Substitutions in a minibinder against a gamma-butyrobetaine hydroxylase-like domain

A loop proline, ringed by side chains of the starting minibinder, was the landmark of this site. It belonged to the target, a gamma-butyrobetaine hydroxylase-like N-terminal domain-containing protein from Pseudomonadota. All structures and outcomes here were computed, so the effects are plausible predictions that no measurement has verified.

Target sequence: MLHQPPQQIRLQADRQDLVLVYPDAEYTLPAEYLRVYSPSAEVRGHGHGQAKLQTGKAGISITDLQPAGNYALKITFSDGHDSGLYSWGYLYELASGYATMWPDYLRRLEAAGASREPTEQTLAIPKGKKCPH

Starting binder: SRLRRELEAILRRLRGRPPREARREMIRFFRERGLLKEYPEPPDGKPIFFVMLAEDVADLAREMREILGGNVYFIFFPRPQQ

Computed backbone of the complex, before any changes:
């Protein structure tokens, strides 16, 4: 796995796609995909349990990108989620694994009877209340 | 944009110069404009630099990387809505 940043990180105009340019490959990853696979504790959980299934994230965008030290990218999303630090290795894992991991996410949504589509509750960022995502 | 014009001008000026001098001048160019993030504790023994730019200069990235070398990385943002 790569421990180096991509040569370029480019947020596209609608802020819903992130382009990652590596020496021999270029990947375009939806912001939703990055959000639902966020490495944050709120998404990944602890122990041997499964990651918490993220729902209602269609249409999410990226509002900021900052290097976090020399080892990760901090991504801020339009729902206020900013607690995921994407190590350069994890970012490459997400990029190279998109063709497998995105359909796997869709299958998990279907199995749970859940949807990518936001509801009124998931479109708003609650003030003073913790969002489940 | 003004940045694009200045960048094109420095790229013309740096062509054909010794590689170490060209790199130093381009890093200074970004540092003086507040566009450079520097991390002096690198994972591979070299400093890591990130250059934070608007997307309207993304097409110059290959030439800039040829001058700057492999320890410089670019993050491009879309232009803000007016």
């Amino acid at each position: 796995m790569l421990h180096q940043p991509p040569q370029q990180i480019r947020l596209q105009a609608d802020r819903q796609d992130l382009v990652l340019v590596y020496p021999d490959a270029e990947y375009t990853l939806p912001a939703e995909y990055l959000r639902v696979y966020s490495p944050s504790a709120e998404v990944r959980g602890h122990g041997h349990g499964q990651a918490k299934l993220q729902t209602g994230k269609a249409g999410i965008s990226i509002t900021d990108l900052q290097p976090a030290g020399n080892y990760a990218l901090k991504i801020t999303f339009s729902d206020g989620h900013d607690s995921g630090l994407y190590s350069w290795g994890y970012l490459y894992e997400l990029a190279s694994g998109y063709a497998t991991m995105w359909p796997d996410y869709l299958r998990r949504l279907e199995a749970a009877g859940a949807s990518r589509e936001p509801t009124e509750q998931t479109l708003a960022i609650p003030k003073g209340k913790k969002c489940p995502h | 944009s003004r940045l694009r014009r200045e960048l094109e001008a420095i790229l013309r000026r740096l062509r054909g110069r010794p590689p170490r001098e060209a790199r130093r001048e381009m890093i200074r160019f970004f540092r003086e404009r507040g566009l450079l993030k520097e991390y002096p504790e690198p994972p591979d023994g070299k400093p890591i630099f990130f250059v934070m730019l608007a997307e309207d200069v993304a097409d110059l990235a290959r030439e800039m990387r040829e001058i700057l070398g492999g320890n410089v990385y670019f993050i491009f943002f879309p232009r803000p809505q007016q």

That proline was target P67, touched by binder K37, Y39, F50, M52 and I75. Alongside it, the binder's second strand paired with a target strand, F74 and F76 making backbone hydrogen bonds to target Q7, I9 and L11. Below, target residues are always labelled as such, and all others are the binder's. Each variant was built on the running best and compared with it.

Variant 1. F77N replaced a second-strand ring that rested on target L65. The thing to know about this substitution is that it left the predicted interaction about the same, and it was not kept. The asparagine only grazed target L11 and L65, suggesting that a large ring was dispensable here.

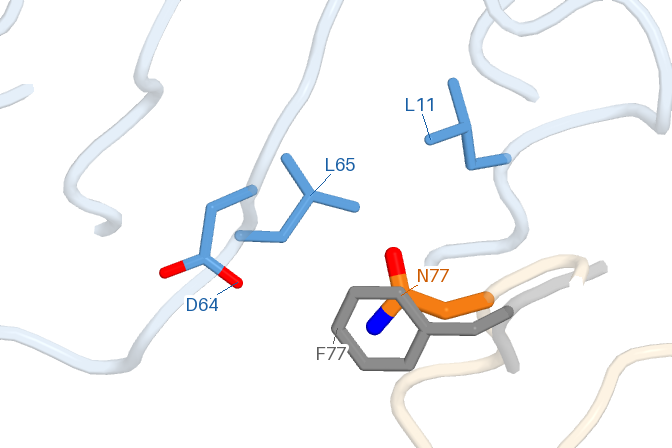
F77N beside target L11, D64 and L65, with the old side chain gray, the new one orange and target residues blue. Only one of the repeated predictions is pictured each time, with dashes for its possible hydrogen bonds; the text follows the consensus of the predictions, so the two can differ.

Variant 2. Y39L and M52I came together. Loop residue Y39 had hydrogen-bonded to the backbone of target P67 and touched target P67, G69 and N70, while first-strand M52 also lay against that proline. Predicted binding was enhanced, and this became the running best. L39 touched only target P67, and I52 made no lasting contact. K37, however, gained a salt bridge to target D64 and a hydrogen bond to the backbone of target L65. The smaller or branched side chains may have let the binder settle differently, though neither could be credited alone.

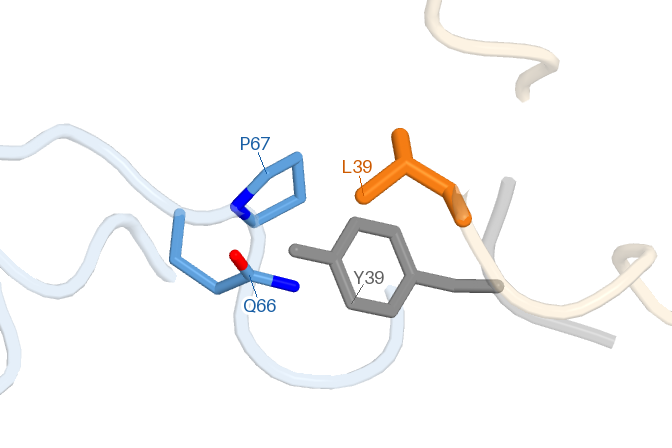
Y39L near target Q66 and P67, with the old binder overlaid on the new pose.

Variant 3. E55Q altered a loop residue lying against target R10, and I75M a second-strand residue touching target I9, L65 and P67. The pair seemed to leave modelled complex formation about unaffected and was not kept. Q55 only brushed target R10, L11 and Q12, and K37 lost its salt bridge. M75 retained the isoleucine's partners, probably because a flexible nonpolar chain could fill the same hydrophobic patch.

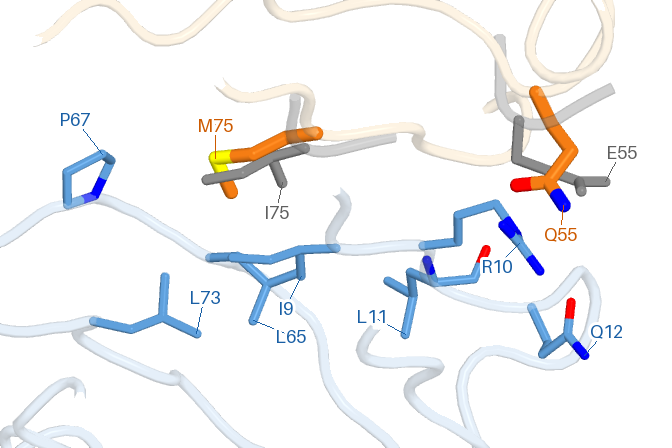
I75M and E55Q with target I9, R10, L11, Q12, L65, P67 and L73.

Variant 4. F49P changed a first-strand residue that, in the running best, touched target P5, P67 and W88. What it did was boost predicted binding, and it was carried forward. P49 touched only target P67, but P47 now reached target P5, V51 met target P67, and Y73 met target W88. A compact, rigid residue apparently let other side chains take over the surface the ring had covered.

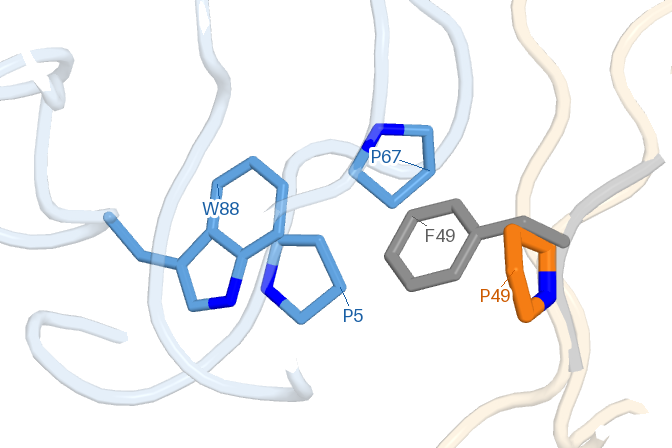
F49P with target P5, P67 and W88.

Variant 5. I27K, in the second helix, and G70H, in a loop, changed residues with no persistent target contact. Per the model, binding moved sharply downward, and the variant was dropped. Neither new residue engaged the target, yet the K37 salt bridge was lost, along with the contacts of K46 with target N70 and P47 with target P5. The cause was probably indirect, since a charge replacing a hydrophobic residue, or a side chain replacing a loop glycine, can disturb a fold.

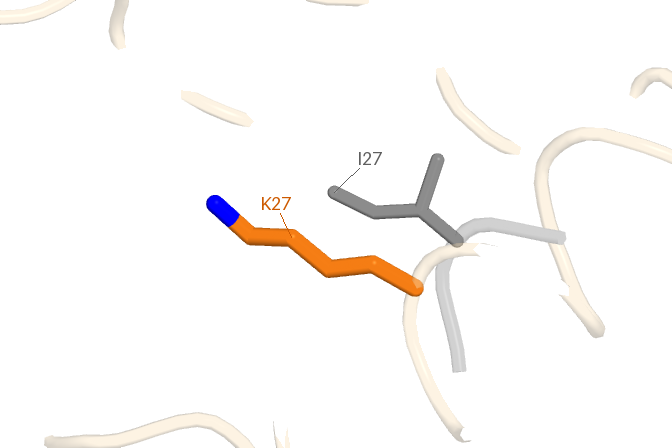
I27K, with the old binder overlaid on the new pose and no target residue near enough to draw.

Variant 6. K37H replaced the lysine bonded to target D64 and the backbone of target L65. F76Q replaced a ring lying across target Q8 and R10. For predicted binding, the pair was strongly detrimental and was discarded. Q76 kept those neighbours and the strand hydrogen bonds, whereas H37 lost hold of the target. Histidine, shorter and mostly uncharged, was probably a poor partner for the aspartate, although F76Q may have contributed.

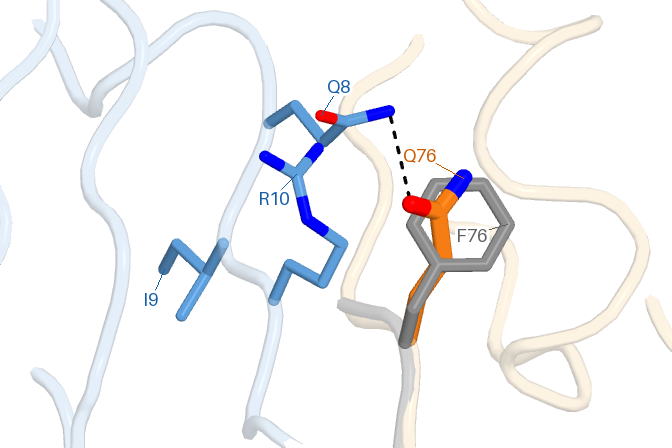
F76Q with target Q8, I9 and R10.

Variant 7. I75L altered the residue against target I9, L65 and P67, and P80Y a loop proline that grazed target R15. Together they greatly weakened the predicted interaction and were not kept. L75 no longer reached target P67, Y80 still only grazed target R15, and the K37 salt bridge disappeared. Since methionine had been tolerated at 75, leucine's shape or the loss of the stiff proline was a likelier cause than any strict need for isoleucine.

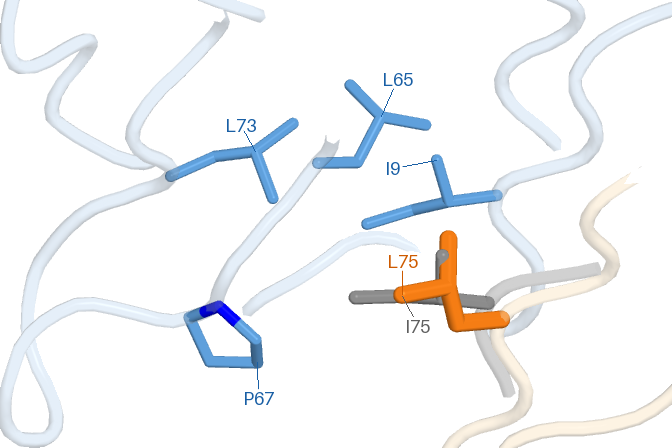
I75L with target I9, L65, P67 and L73.

Variant 8. P49Y replaced the proline touching target P67, and F74Y changed a residue whose backbone paired with target Q7 and I9. Predicted binding was much diminished, and the running best stood. Y74 kept the pairing, but Y49 had no stable contact, and P47 left target P5. This agreed with the earlier preference for proline over an aromatic at 49, without clearing F74Y.

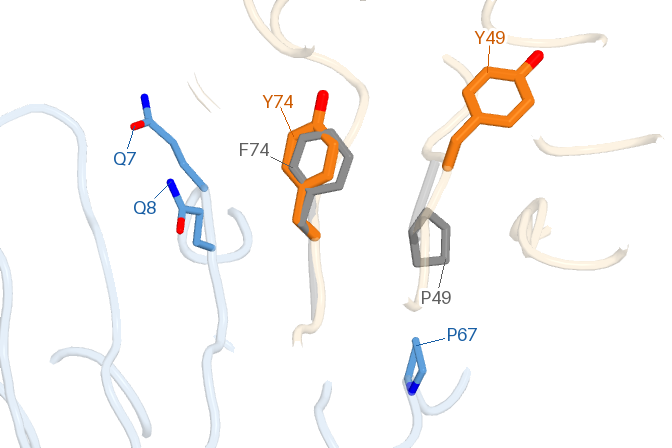
F74Y and P49Y with target Q7, Q8 and P67.

Variant 9. L39Y and I52M restored the starting residues, at positions where L39 touched target P67 and I52 made no lasting contact. The pair appeared to strongly disfavor the modelled complex and was dropped. Y39 regained its hydrogen bond to the backbone of target P67, and M52 touched that proline again, but K37 lost its salt bridge. Mirroring variant 2, this suggested that these local contacts came at the expense of a better overall pose.

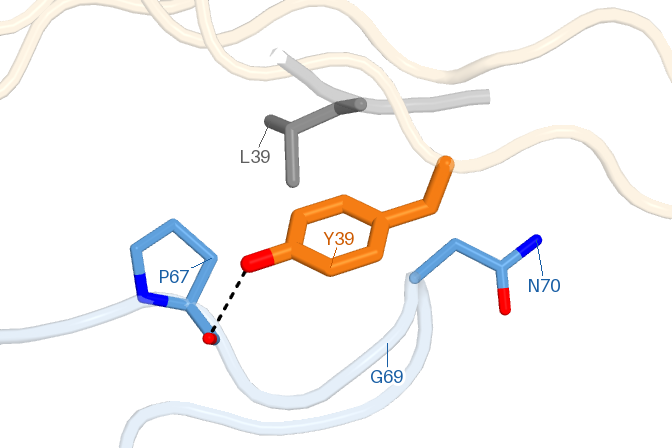
L39Y near target P67, G69 and N70, with the old binder overlaid on the new pose.

Variant 10. K46A shortened a loop residue lying against target N70. It left predicted binding essentially as it was and was not adopted. Alanine still touched target N70, so the lysine's length and charge probably added little.

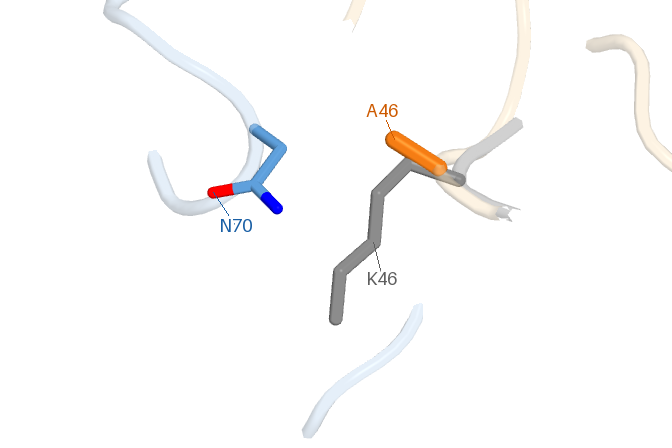
K46A beside target N70.

Variant 11. E55I changed a loop glutamate that now touched target A13. Per the model, binding moved steeply downward, and the substitution was discarded. I55 lay against target R10 instead, while A58 lost its contact with that arginine. Glutamine had been tolerated in variant 3, so the position seemed to need polarity or an unbranched shape more than negative charge.

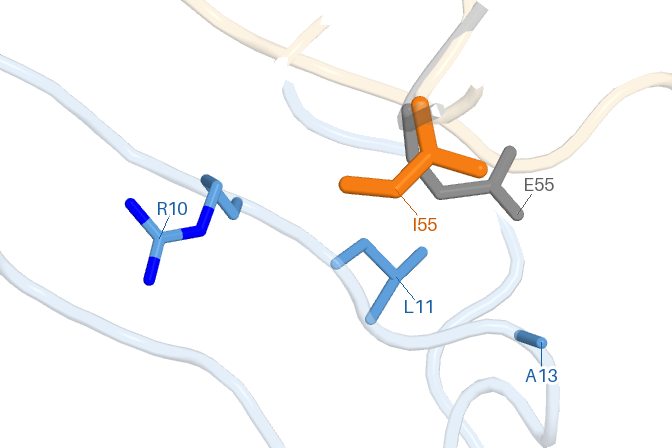
E55I with target R10, L11 and A13.

Variant 12. K37L replaced the partner of target D64 and L65, and P47I the loop proline against target P5. As far as predicted binding went, the pair was detrimental, and it was not kept. I47 still touched target P5, but L37 disengaged, having no group to form either polar bond. A new salt bridge from E55 to target R10 evidently did not compensate. As with histidine, losing the charge at 37 was a plausible but unisolated cause.

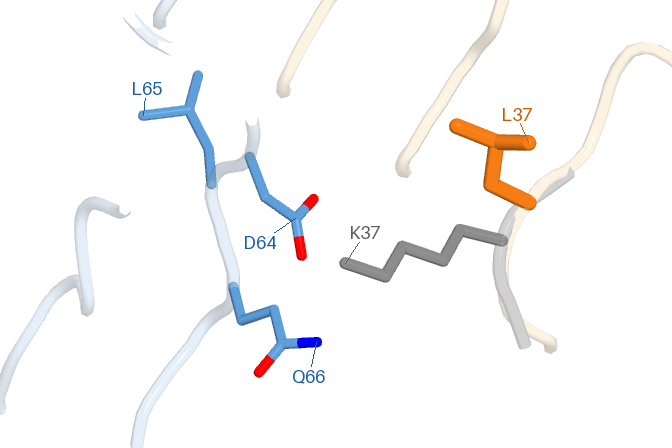
K37L with target D64, L65 and Q66.

Variant 13. P43N changed a loop proline that brushed target N70, and F74Y again changed the residue paired with target Q7 and I9. The predicted interaction was far weaker, and the variant was dropped. N43 drew away from the target, Y74 kept its pairing and added contact with target Q8, and the K37 salt bridge broke. A looser loop or the added hydroxyl could have been responsible, as F74Y was never tested alone.

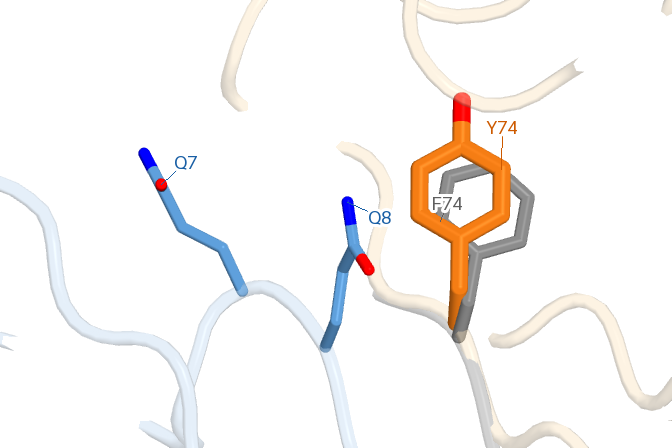
F74Y with target Q7 and Q8.

Variant 14. P43L replaced the same proline near target N70, and A58Y enlarged a third-helix residue touching target R10. Modelled binding was greatly diminished, so neither was kept. L43 made no lasting contact, and Y58 still met target R10. As in variant 13, K37, K46 and P47 lost their respective contacts with target D64, N70 and P5. This hinted that P43 shaped their loop, although crowding by Y58 was also possible.

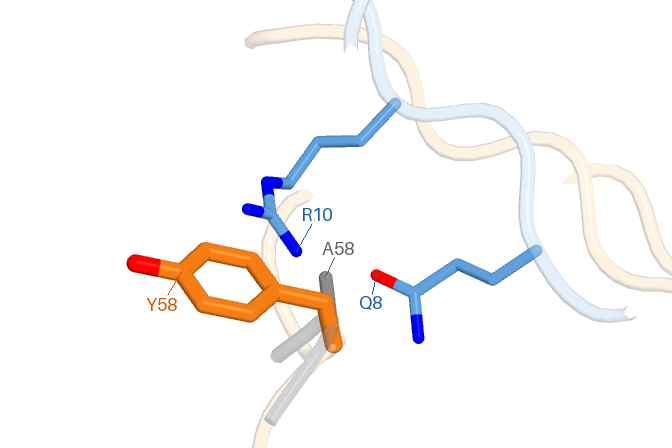
A58Y with target Q8 and R10.

Variant 15. L39F put a ring in place of the leucine against target P67. It seemed to leave predicted complex formation about unchanged and was not adopted. F39 touched target Q66 as well as P67, and the K37 salt bridge survived. Aromatic bulk alone therefore probably did not explain variant 9, leaving the tyrosine hydroxyl or M52 as suspects.

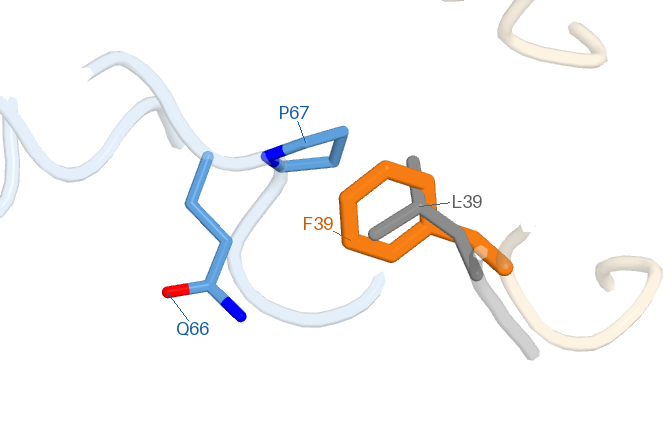
L39F with target Q66 and P67.

Variant 16. K37R changed the residue bonded to target D64 and L65. F77L changed a ring that by now touched target L11, R15, T63, D64 and L65. The pair boosted predicted binding and became the running best. R37 kept both the salt bridge and the backbone hydrogen bond, while L77 confined itself to target L11 and L65. Arginine's broad charged group may have suited the aspartate, or leucine may have fitted more neatly between the target leucines. Their effects could not be separated.

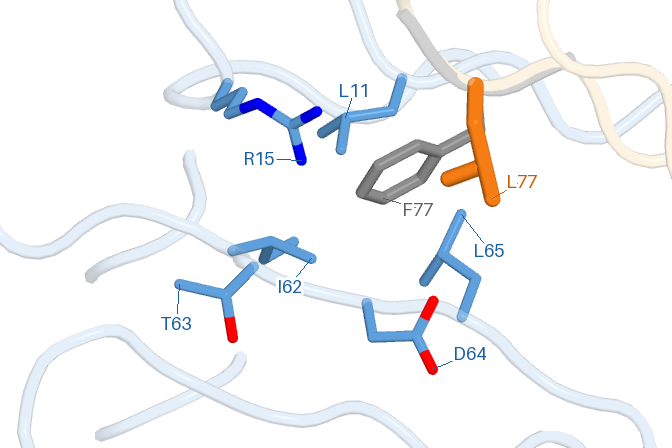
F77L with target L11, R15, I62, T63, D64 and L65.

Variant 17. Y73F removed a hydroxyl from the second-strand ring touching target P5, Q7 and W88, and F76Y added one to the ring across target Q8 and R10. Per the model, binding moved far downward, and the pair was discarded. F73 lost target W88, while Y76 kept its contacts and backbone bonds. The hydroxyl at 73 may have supplied the reach to the tryptophan, but that small change did not clearly explain so large a drop.

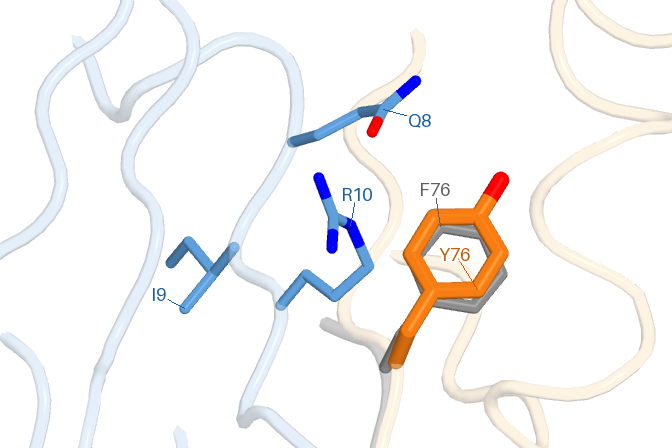
F76Y with target Q8, I9 and R10.

Variant 18. I75Q replaced the isoleucine against target I9, L65 and P67, and R79P a loop residue with no persistent target contact. For predicted binding, the pair was severely detrimental and was not kept. The binder could no longer be placed reliably, so no new contacts could be assigned. Burying an amide in the hydrophobic patch was a likely cause, though proline could also have distorted the backbone just past the strand.

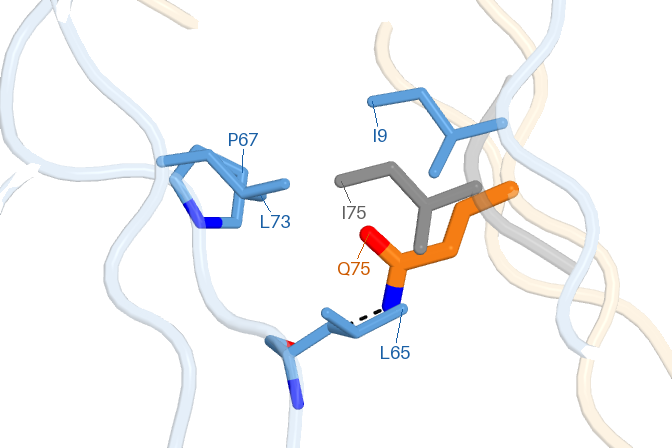
I75Q with target I9, L65, P67 and L73.

The overall best was variant 16, which carried K37R, Y39L, F49P, M52I and F77L. It was predicted to bind far better than the start, with a confidently modelled interface.

Final binder: SRLRRELEAILRRLRGRPPREARREMIRFFRERGLLRELPEPPDGKPIPFVILAEDVADLAREMREILGGNVYFIFLPRPQQ

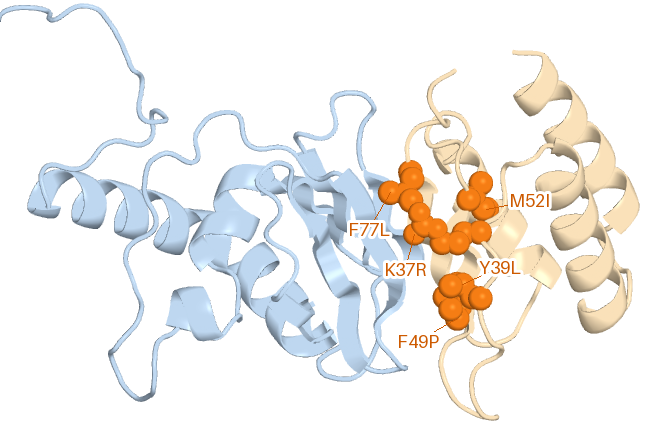
The whole final complex, with the target pale blue, the binder pale orange and side chains differing from the start shown as orange spheres.

The predictions favored a binder strand paired through F74 and F76 with target Q7, I9 and L11. Along it, they favored tyrosine at 73 reaching target W88, isoleucine or methionine at 75 against target I9, L65 and P67, and leucine at the fairly tolerant position 77. Around target P67, they favored leucine or phenylalanine at 39 and proline at 49, with isoleucine at 52. Position 37 did best with a long, positive side chain facing target D64, and 55 with a polar one, while 46 tolerated alanine.

The predictions argued against isoleucine at 55 and aromatics at 49. With less certainty, because the substitutions came in pairs, they also disfavored uncharged residues at 37, glutamine or leucine at 75, replacing P43, restoring Y39 with M52, and altering the rings at 73, 74 and 76. Additional contact at one position was a poor guide, and the favored designs generally held the strand pairing, the packing around target P67 and the salt bridge to target D64 together.